# Binder edits against the Apea-like HEPN domain-containing protein of Ruminococcus gnavus

Target sequence: MGDTKITVDVKCAFLIELSETLVEVLKAYTNSFQKLKPGNGTSLKACVKALIEEYGKDIFEREMEANEKEFLSTVINSRVRIMHIKRNQKIKYFDGNESVLYILKLSLLYRRILLEILGVEKQVYVDKLRKCVSRLNRWNDTLDKFLLRL

Starting minibinder sequence: MDKELLKLLKELLETGSSSGIKKFAKYLSEEFDKFASKKEKDYSKYAEAQFIIETTVISLLKKDYKKKKKKKKGSKKIVAGLSRASKYAKKK

The predicted pose of the binder on its target:
Amino acid sequence: MGDTKITVDVKCAFLIELSETLVEVLKAYTNSFQKLKPGNGTSLKACVKALIEEYGKDIFEREMEANEKEFLSTVINSRVRIMHIKRNQKIKYFDGNESVLYILKLSLLYRRILLEILGVEKQVYVDKLRKCVSRLNRWNDTLDKFLLRL
Amino acid sequence: MDKELLKLLKELLETGSSSGIKKFAKYLSEEFDKFASKKEKDYSKYAEAQFIIETTVISLLKKDYKKKKKKKKGSKKIVAGLSRASKYAKKK
């Protein structure tokens, strides 16, 4: 019987995939995003990395400082694993709590990008965003082990 | 609250007006304050709400972008609103 309920890891994977769509939208409507590679051949990893570097350094500061390569690989693996079930099970990907955490951090990133597309000055929201990030980082501290795994 | 976001987004996409842009941007900015101060302890419930919002918003933007490729200049009002946002962002 088909299950219509979507699990958090599938939701996180879908949100990661949406980074490619958001890059397409940004390239069509903003000059600030024209620094990315041409749309042809742009990988999911390149999209995620570019969005984090341009708009999300503060949101993902802890992950990128701990181990950028392993974090970005884990993000991509979390999307790829959902779509390609015969992939190597030894690869790192987000567990359930990590999926919740990164749905929320990706939401902060995407919302900041939407505000930038709409032309809102950073001063309007940056302190508010910092408080949101602090809250998620404090919750991450209670989750025990993800940053140690990086 | 989710209904209000969708209403504001659809208004923005239909009109492309600077009033619609300001209303939608204000809503998005105020949502950061609500998240930062909210006492919700079940983060998975909050993540489900945010997943719905982000997928809905980005899907509607993609749909608008695809309409640009199919339609003549009649649909440029929505694109003009987004282009105005791009020009404002460059001044930073």

All structures and binding effects described here were predicted by computation, not measured.

## Binder helix 3 and its surroundings

The first mutant, A47Q+I53V, was predicted to destabilize the complex strongly, and it gave no reliable binding pose. Binder Ala47, in helix 3, had rested against target Val100, Ile103 and Leu104, whereas Ile53 only grazed target Arg111. A longer, polar glutamine may have fitted that hydrophobic patch poorly. The starting design remained the current lead.

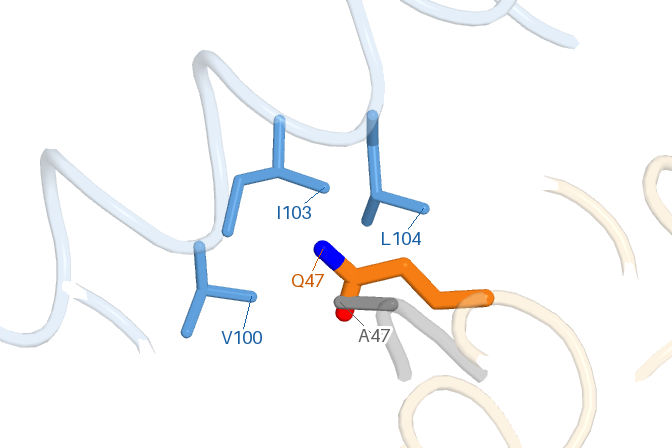
A47Q is shown beside target Val100, Ile103 and Leu104, with the old side chain gray, the new one orange and target residues blue. Dashes in these pictures mark polar contacts in a single prediction; the discussion ignores those that don't recur across predictions.

L12T+E48L was also predicted to be highly destabilizing, leaving the binder's placement uncertain. Binder Glu48, in helix 3, had formed a salt bridge with target Lys11, which uncharged leucine cannot do. Leu12, in helix 1, had only brushed target Leu118, although threonine there might have disturbed the binder's own packing.

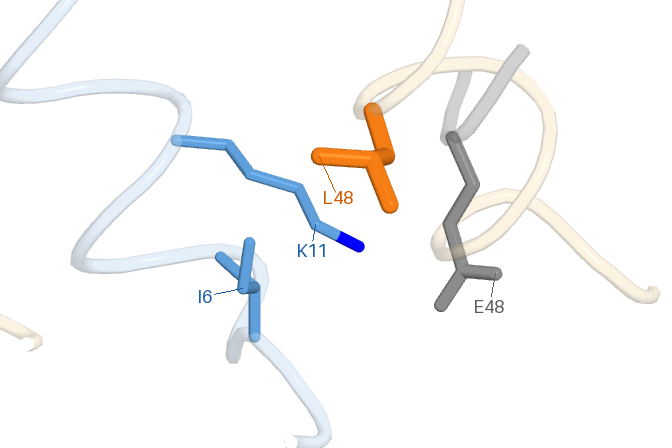
E48L is shown with target Ile6 and Lys11.

For A36V+Y43H+Q50L, the prediction was severe destabilization, with no dependable pose. In binder helix 3, Tyr43 had packed against target Leu104, Leu136 and Trp139 and hydrogen-bonded to Arg135, while Gln50 had hydrogen-bonded to target Ser107 and Arg111. Histidine offers less hydrophobic surface, and a leucine side chain cannot hydrogen-bond, so either could have contributed. Binder Ala36, in helix 2, had lain against target Lys131 and Cys132.

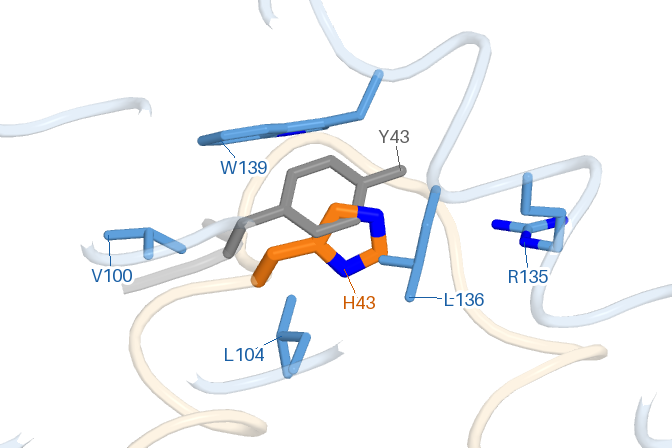
Y43H is shown among target Val100, Leu104, Arg135, Leu136 and Trp139.

E54P+V79K was predicted to destabilize the complex. Binder Pro54 packed against target Ser107 and Tyr110 but lacked the glutamate's hydrogen bond to Ser107 and salt bridge with Arg111. Proline also tends to distort helices, and may have done so in helix 3. New packing of Lys79, in binder helix 4, against target Tyr29 evidently did not compensate.

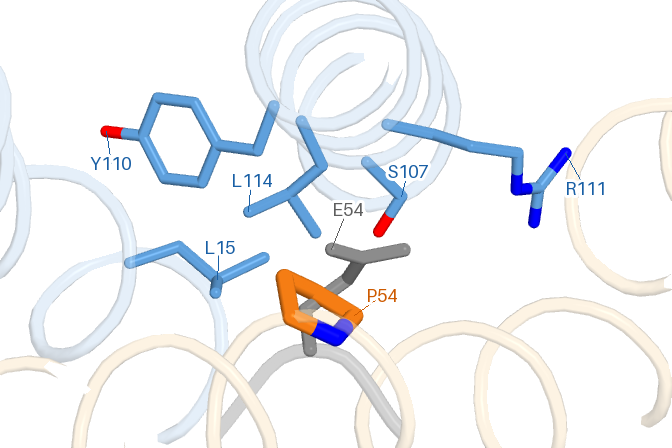
E54P is shown near target Ser107, Tyr110, Arg111 and Leu114.

A large destabilization was predicted for E31W+K39N+E48W, which could not be placed reliably on the target. Binder Glu31, in helix 2, and Lys39, in the following loop, had made only marginal contact with target Arg111 and Arg135, respectively. Tryptophan at binder position 48 removed the charge that had paired with target Lys11, a plausible cause, though two bulky rings may also have been hard to accommodate.

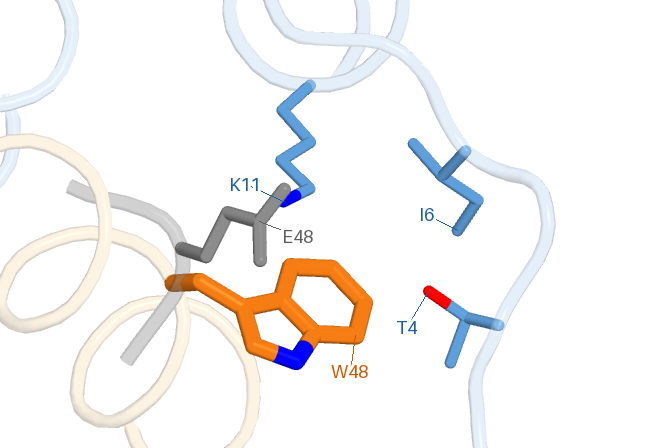
E48W is shown with target Thr4, Ile6 and Lys11.

## Binder helix 2 and neighboring contacts

E31G+F35Y+L82A was predicted to destabilize the complex substantially. Binder Phe35, in helix 2, had contacted target Cys132, Arg135 and Leu136; tyrosine kept Cys132 but shifted toward Leu104 and Leu108, possibly bringing a hydroxyl into nonpolar surroundings. In binder helix 4, Ala82 lost the leucine's packing against target Tyr29 and Ile117. Gly31 still just reached target Arg111, but glycine may have loosened helix 2.

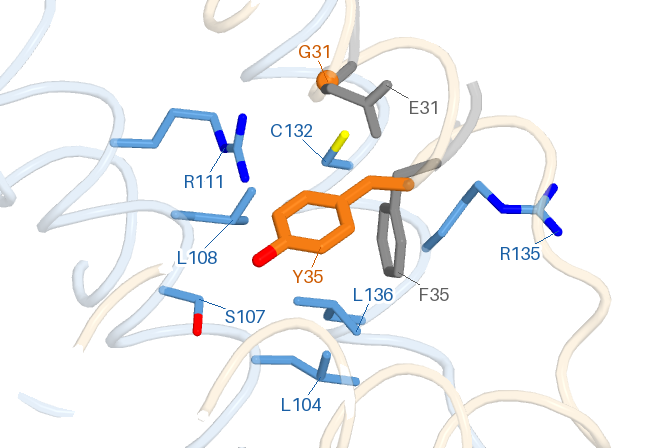
F35Y and E31G are shown with target Leu104, Leu108, Arg111, Cys132, Arg135 and Leu136.

Predicted stability was essentially unchanged by Y43L+S86K, which was not carried forward. Binder Leu43 kept target Leu104 and Trp139 but gave up Leu136 and the hydrogen bond to Arg135. Nearby, binder Phe35 gained packing against target Leu104 and Leu108, perhaps offsetting the loss. Lys86, in helix 4, made no lasting target contact. The tyrosine hydroxyl thus appeared dispensable.

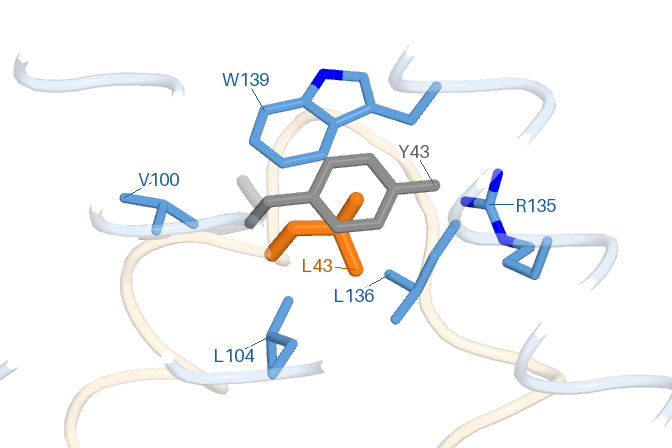
Y43L is shown among target Val100, Leu104, Arg135, Leu136 and Trp139.

With D33E+F35A, the complex was predicted to be much less stable, and no trustworthy pose emerged. Binder Asp33, in helix 2, had formed a salt bridge with target Lys128; glutamate preserved the charge but lengthened the reach. Alanine at binder position 35 was the more drastic change and probably left a gap beside target Cys132 and Leu136.

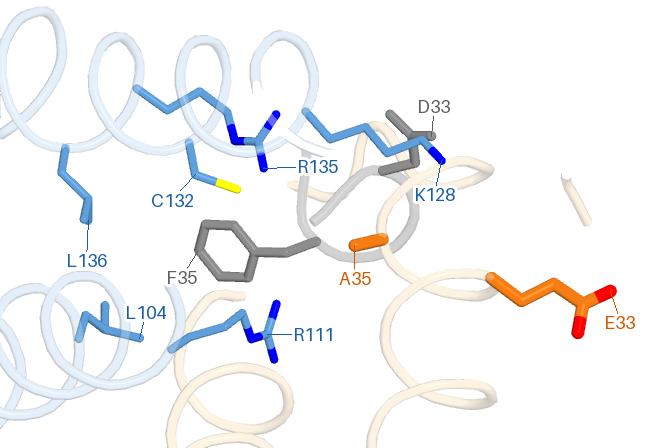
F35A and D33E are shown with target Lys128, Cys132, Arg135 and Leu136.

I21L+D64M was predicted to have a destabilizing effect. Binder Ile21, in helix 2, had packed against target Leu118, which the differently branched leucine scarcely reached. Met64, in helix 3, lost the aspartate's faint contact with target Tyr29. These small differences did not fully explain the result.

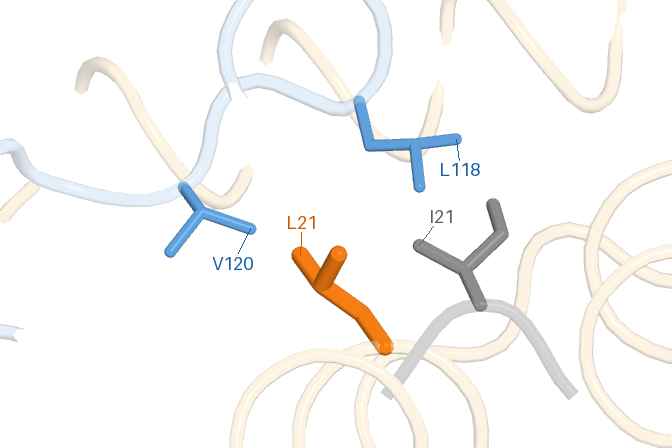
I21L is shown beside target Leu118 and Val120.

## The regions around target Lys11 and Trp139

Destabilization was predicted for E48Y+F51H+K92R. Binder Tyr48 packed against target Val8 and Lys11 but could not form the salt bridge. One turn along helix 3, His51 touched target Lys11 and Leu15 but lost the phenylalanine's contact with Phe14. Both losses may have mattered, whereas the binder's terminal residue 92 had no persistent target contact in either form.

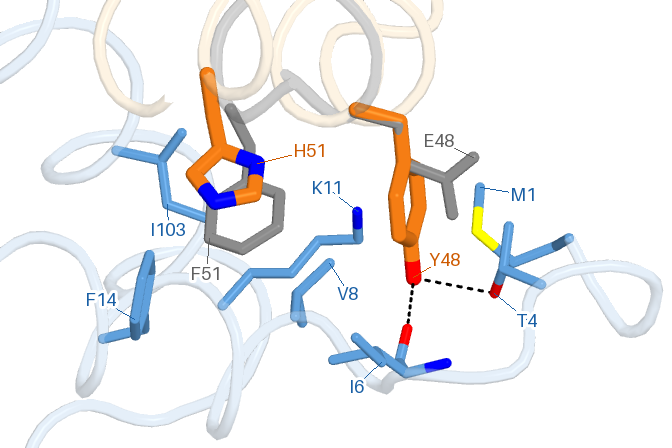
E48Y and F51H are shown with target Val8, Lys11, Phe14 and Ile103.

Y43F+S83D was predicted to stabilize the complex and became the current lead. Binder Phe43 retained the ring's packing against target Leu104, Leu136 and Trp139, and packed against Arg135 instead of hydrogen-bonding to it. Binder Phe35 moved from Arg135 toward target Leu104 and Leu108, and binder Glu40 gained contact with Trp139. A nonpolar ring probably suited this hydrophobic site, reaching Leu136 where leucine had not. Asp83, in helix 4, had no steady contact, but its contribution was not tested separately.

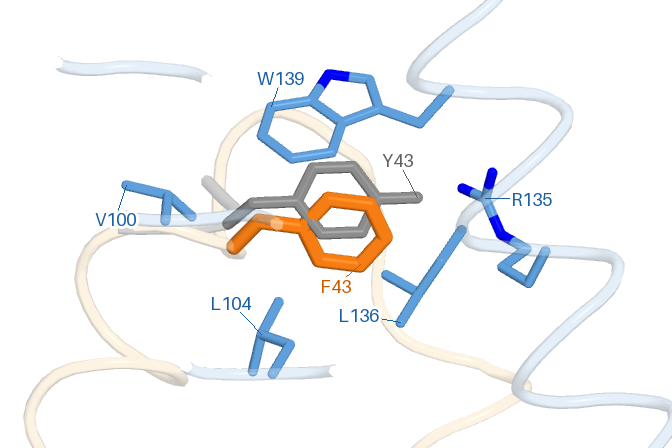
Y43F is shown among target Val100, Leu104, Arg135, Leu136 and Trp139.

Relative to this lead, E40Y+S44M+F51M was predicted to destabilize the complex sharply, and its pose was unresolved. All three edits lay in binder helix 3. Glu40 had formed a salt bridge with target Arg135 and packed against Trp139, Ser44 had skimmed target Val100, and Phe51 had rested on target Lys11 and Phe14. Losing the acid, the aromatic ring or both could have been responsible.

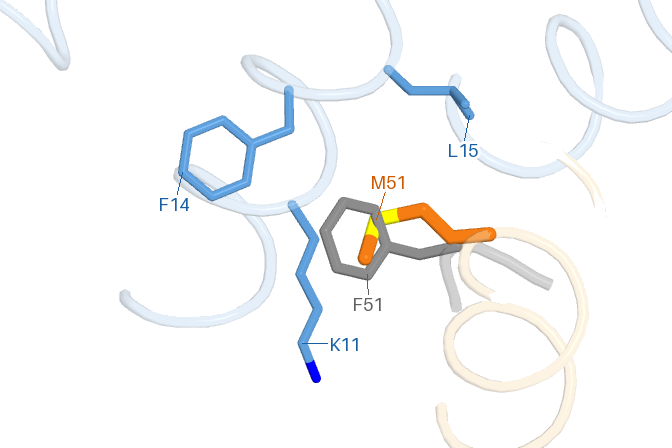
F51M is shown with target Lys11, Phe14 and Leu15.

E48R+K68F was likewise predicted to be strongly destabilizing. In the current lead, binder Glu48 paired with target Lys11 while lying near the like-charged Asp3. Arginine packed against target Val8 and made a backbone hydrogen bond with Lys11, but replaced the salt bridge with a probable repulsion between positive charges. Phe68, also in binder helix 3, lost the lysine's slight contact with target Tyr29.

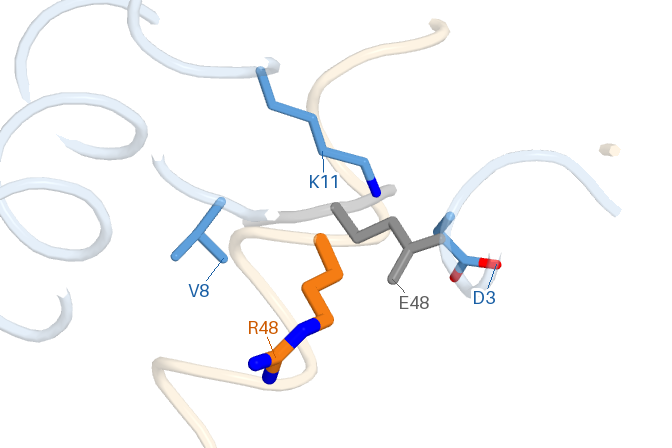
E48R is shown with target Asp3, Val8 and Lys11.

The mutant E31Y+S44N+E48Q was predicted to lower the stability of the complex. Binder Tyr31 hydrogen-bonded to target Ser107 and packed against Arg111, and binder Asn44 packed against target Val100. Binder Gln48, close to glutamate in shape, formed a hydrogen bond with target Lys11 in place of the salt bridge. The decline despite these new contacts suggested that the negative charge mattered, although position 48 was never edited alone.

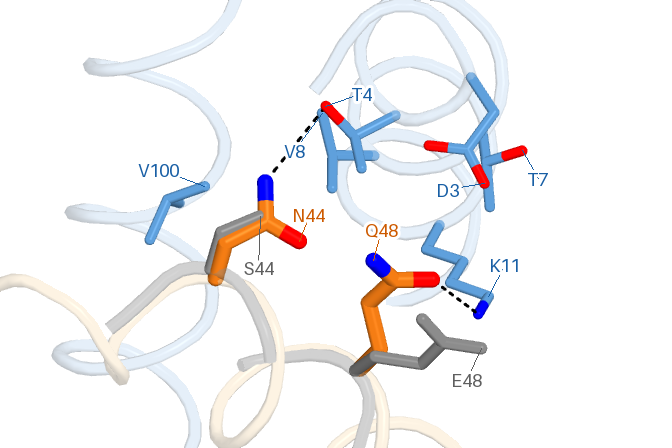
E48Q and S44N are shown with target Asp3, Val8, Lys11 and Val100.

## The region around target Cys132

Stabilization was predicted for F35L+K38M+A85G, which became the current lead. Binder Leu35 kept the phenylalanine's contacts with target Leu108, Cys132 and Leu136 but released Leu104. Met38, in the adjoining loop, preserved a backbone hydrogen bond with target Arg135, and position 85, in helix 4, had no stable contact before or after. Elsewhere, binder Gln50 and Glu54 regained hydrogen bonds to target Ser107, and binder Glu48 no longer lay near target Asp3. The smaller leucine may have let the helices seat better, but no single edit could be credited.

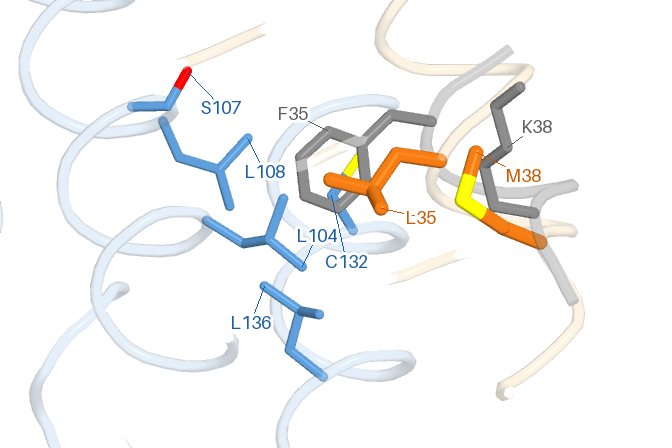
F35L and K38M are shown with target Leu104, Ser107, Leu108, Cys132 and Leu136.

A36V+I53M was predicted neither to stabilize nor to destabilize the complex appreciably, and was not retained. Binder Val36 packed against target Lys131 and Cys132 as alanine had, and Met53 remained at the fringe of target Arg111. Binder Leu35 lost contact with target Leu108, and binder Phe43 with Leu136. This tolerance of valine suggested that the other edits had driven the result for A36V+Y43H+Q50L, though the background differed.

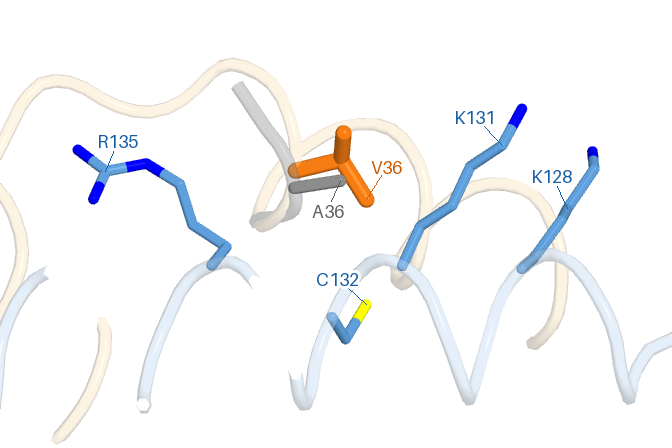
A36V is shown with target Lys128, Lys131, Cys132 and Arg135.

## The resulting interface

The best design carried F35L+K38M+Y43F+S83D+A85G. It was predicted to form a more stable complex than the starting design, with a confidently modelled interface.

Final sequence: MDKELLKLLKELLETGSSSGIKKFAKYLSEEFDKLASMKEKDFSKYAEAQFIIETTVISLLKKDYKKKKKKKKGSKKIVAGLDRGSKYAKKK

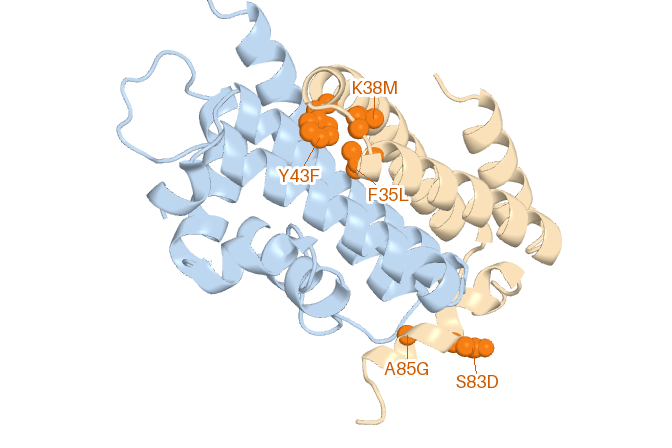
The whole final complex is shown with the target pale blue, the binder pale orange and side chains that differ from the start as orange spheres.

The predictions favored nonpolar side chains against target Leu104, Leu108, Cys132, Leu136 and Trp139: leucine at binder position 35, phenylalanine at 43, and a small alanine at 47 beside target Ile103. Binder Phe51 covered target Phe14. Binder Phe32, never edited, packed broadly between target Leu108 and Cys132, while binder Phe24, Leu28, Ile58 and Leu61 extended the hydrophobic contact toward target Leu18, Leu114, Leu115 and Leu118.

The predictions also favored acids opposite the target's basic residues, with binder Glu48 facing Lys11, Glu54 facing Arg111 and Asp33 facing Lys128. Binder Gln50 added hydrogen bonds to target Ser107 and Arg111.

Among the changes to avoid, removing the acid at binder position 48 had the most consistent evidence, since every such mutant was predicted to be less stable. Also disfavored were proline at 54, alanine or tyrosine at 35, histidine at 43, glutamine at 47, leucine at 50, and loss of the phenylalanine at 51. Because every mutant combined edits, these preferences remained inferences.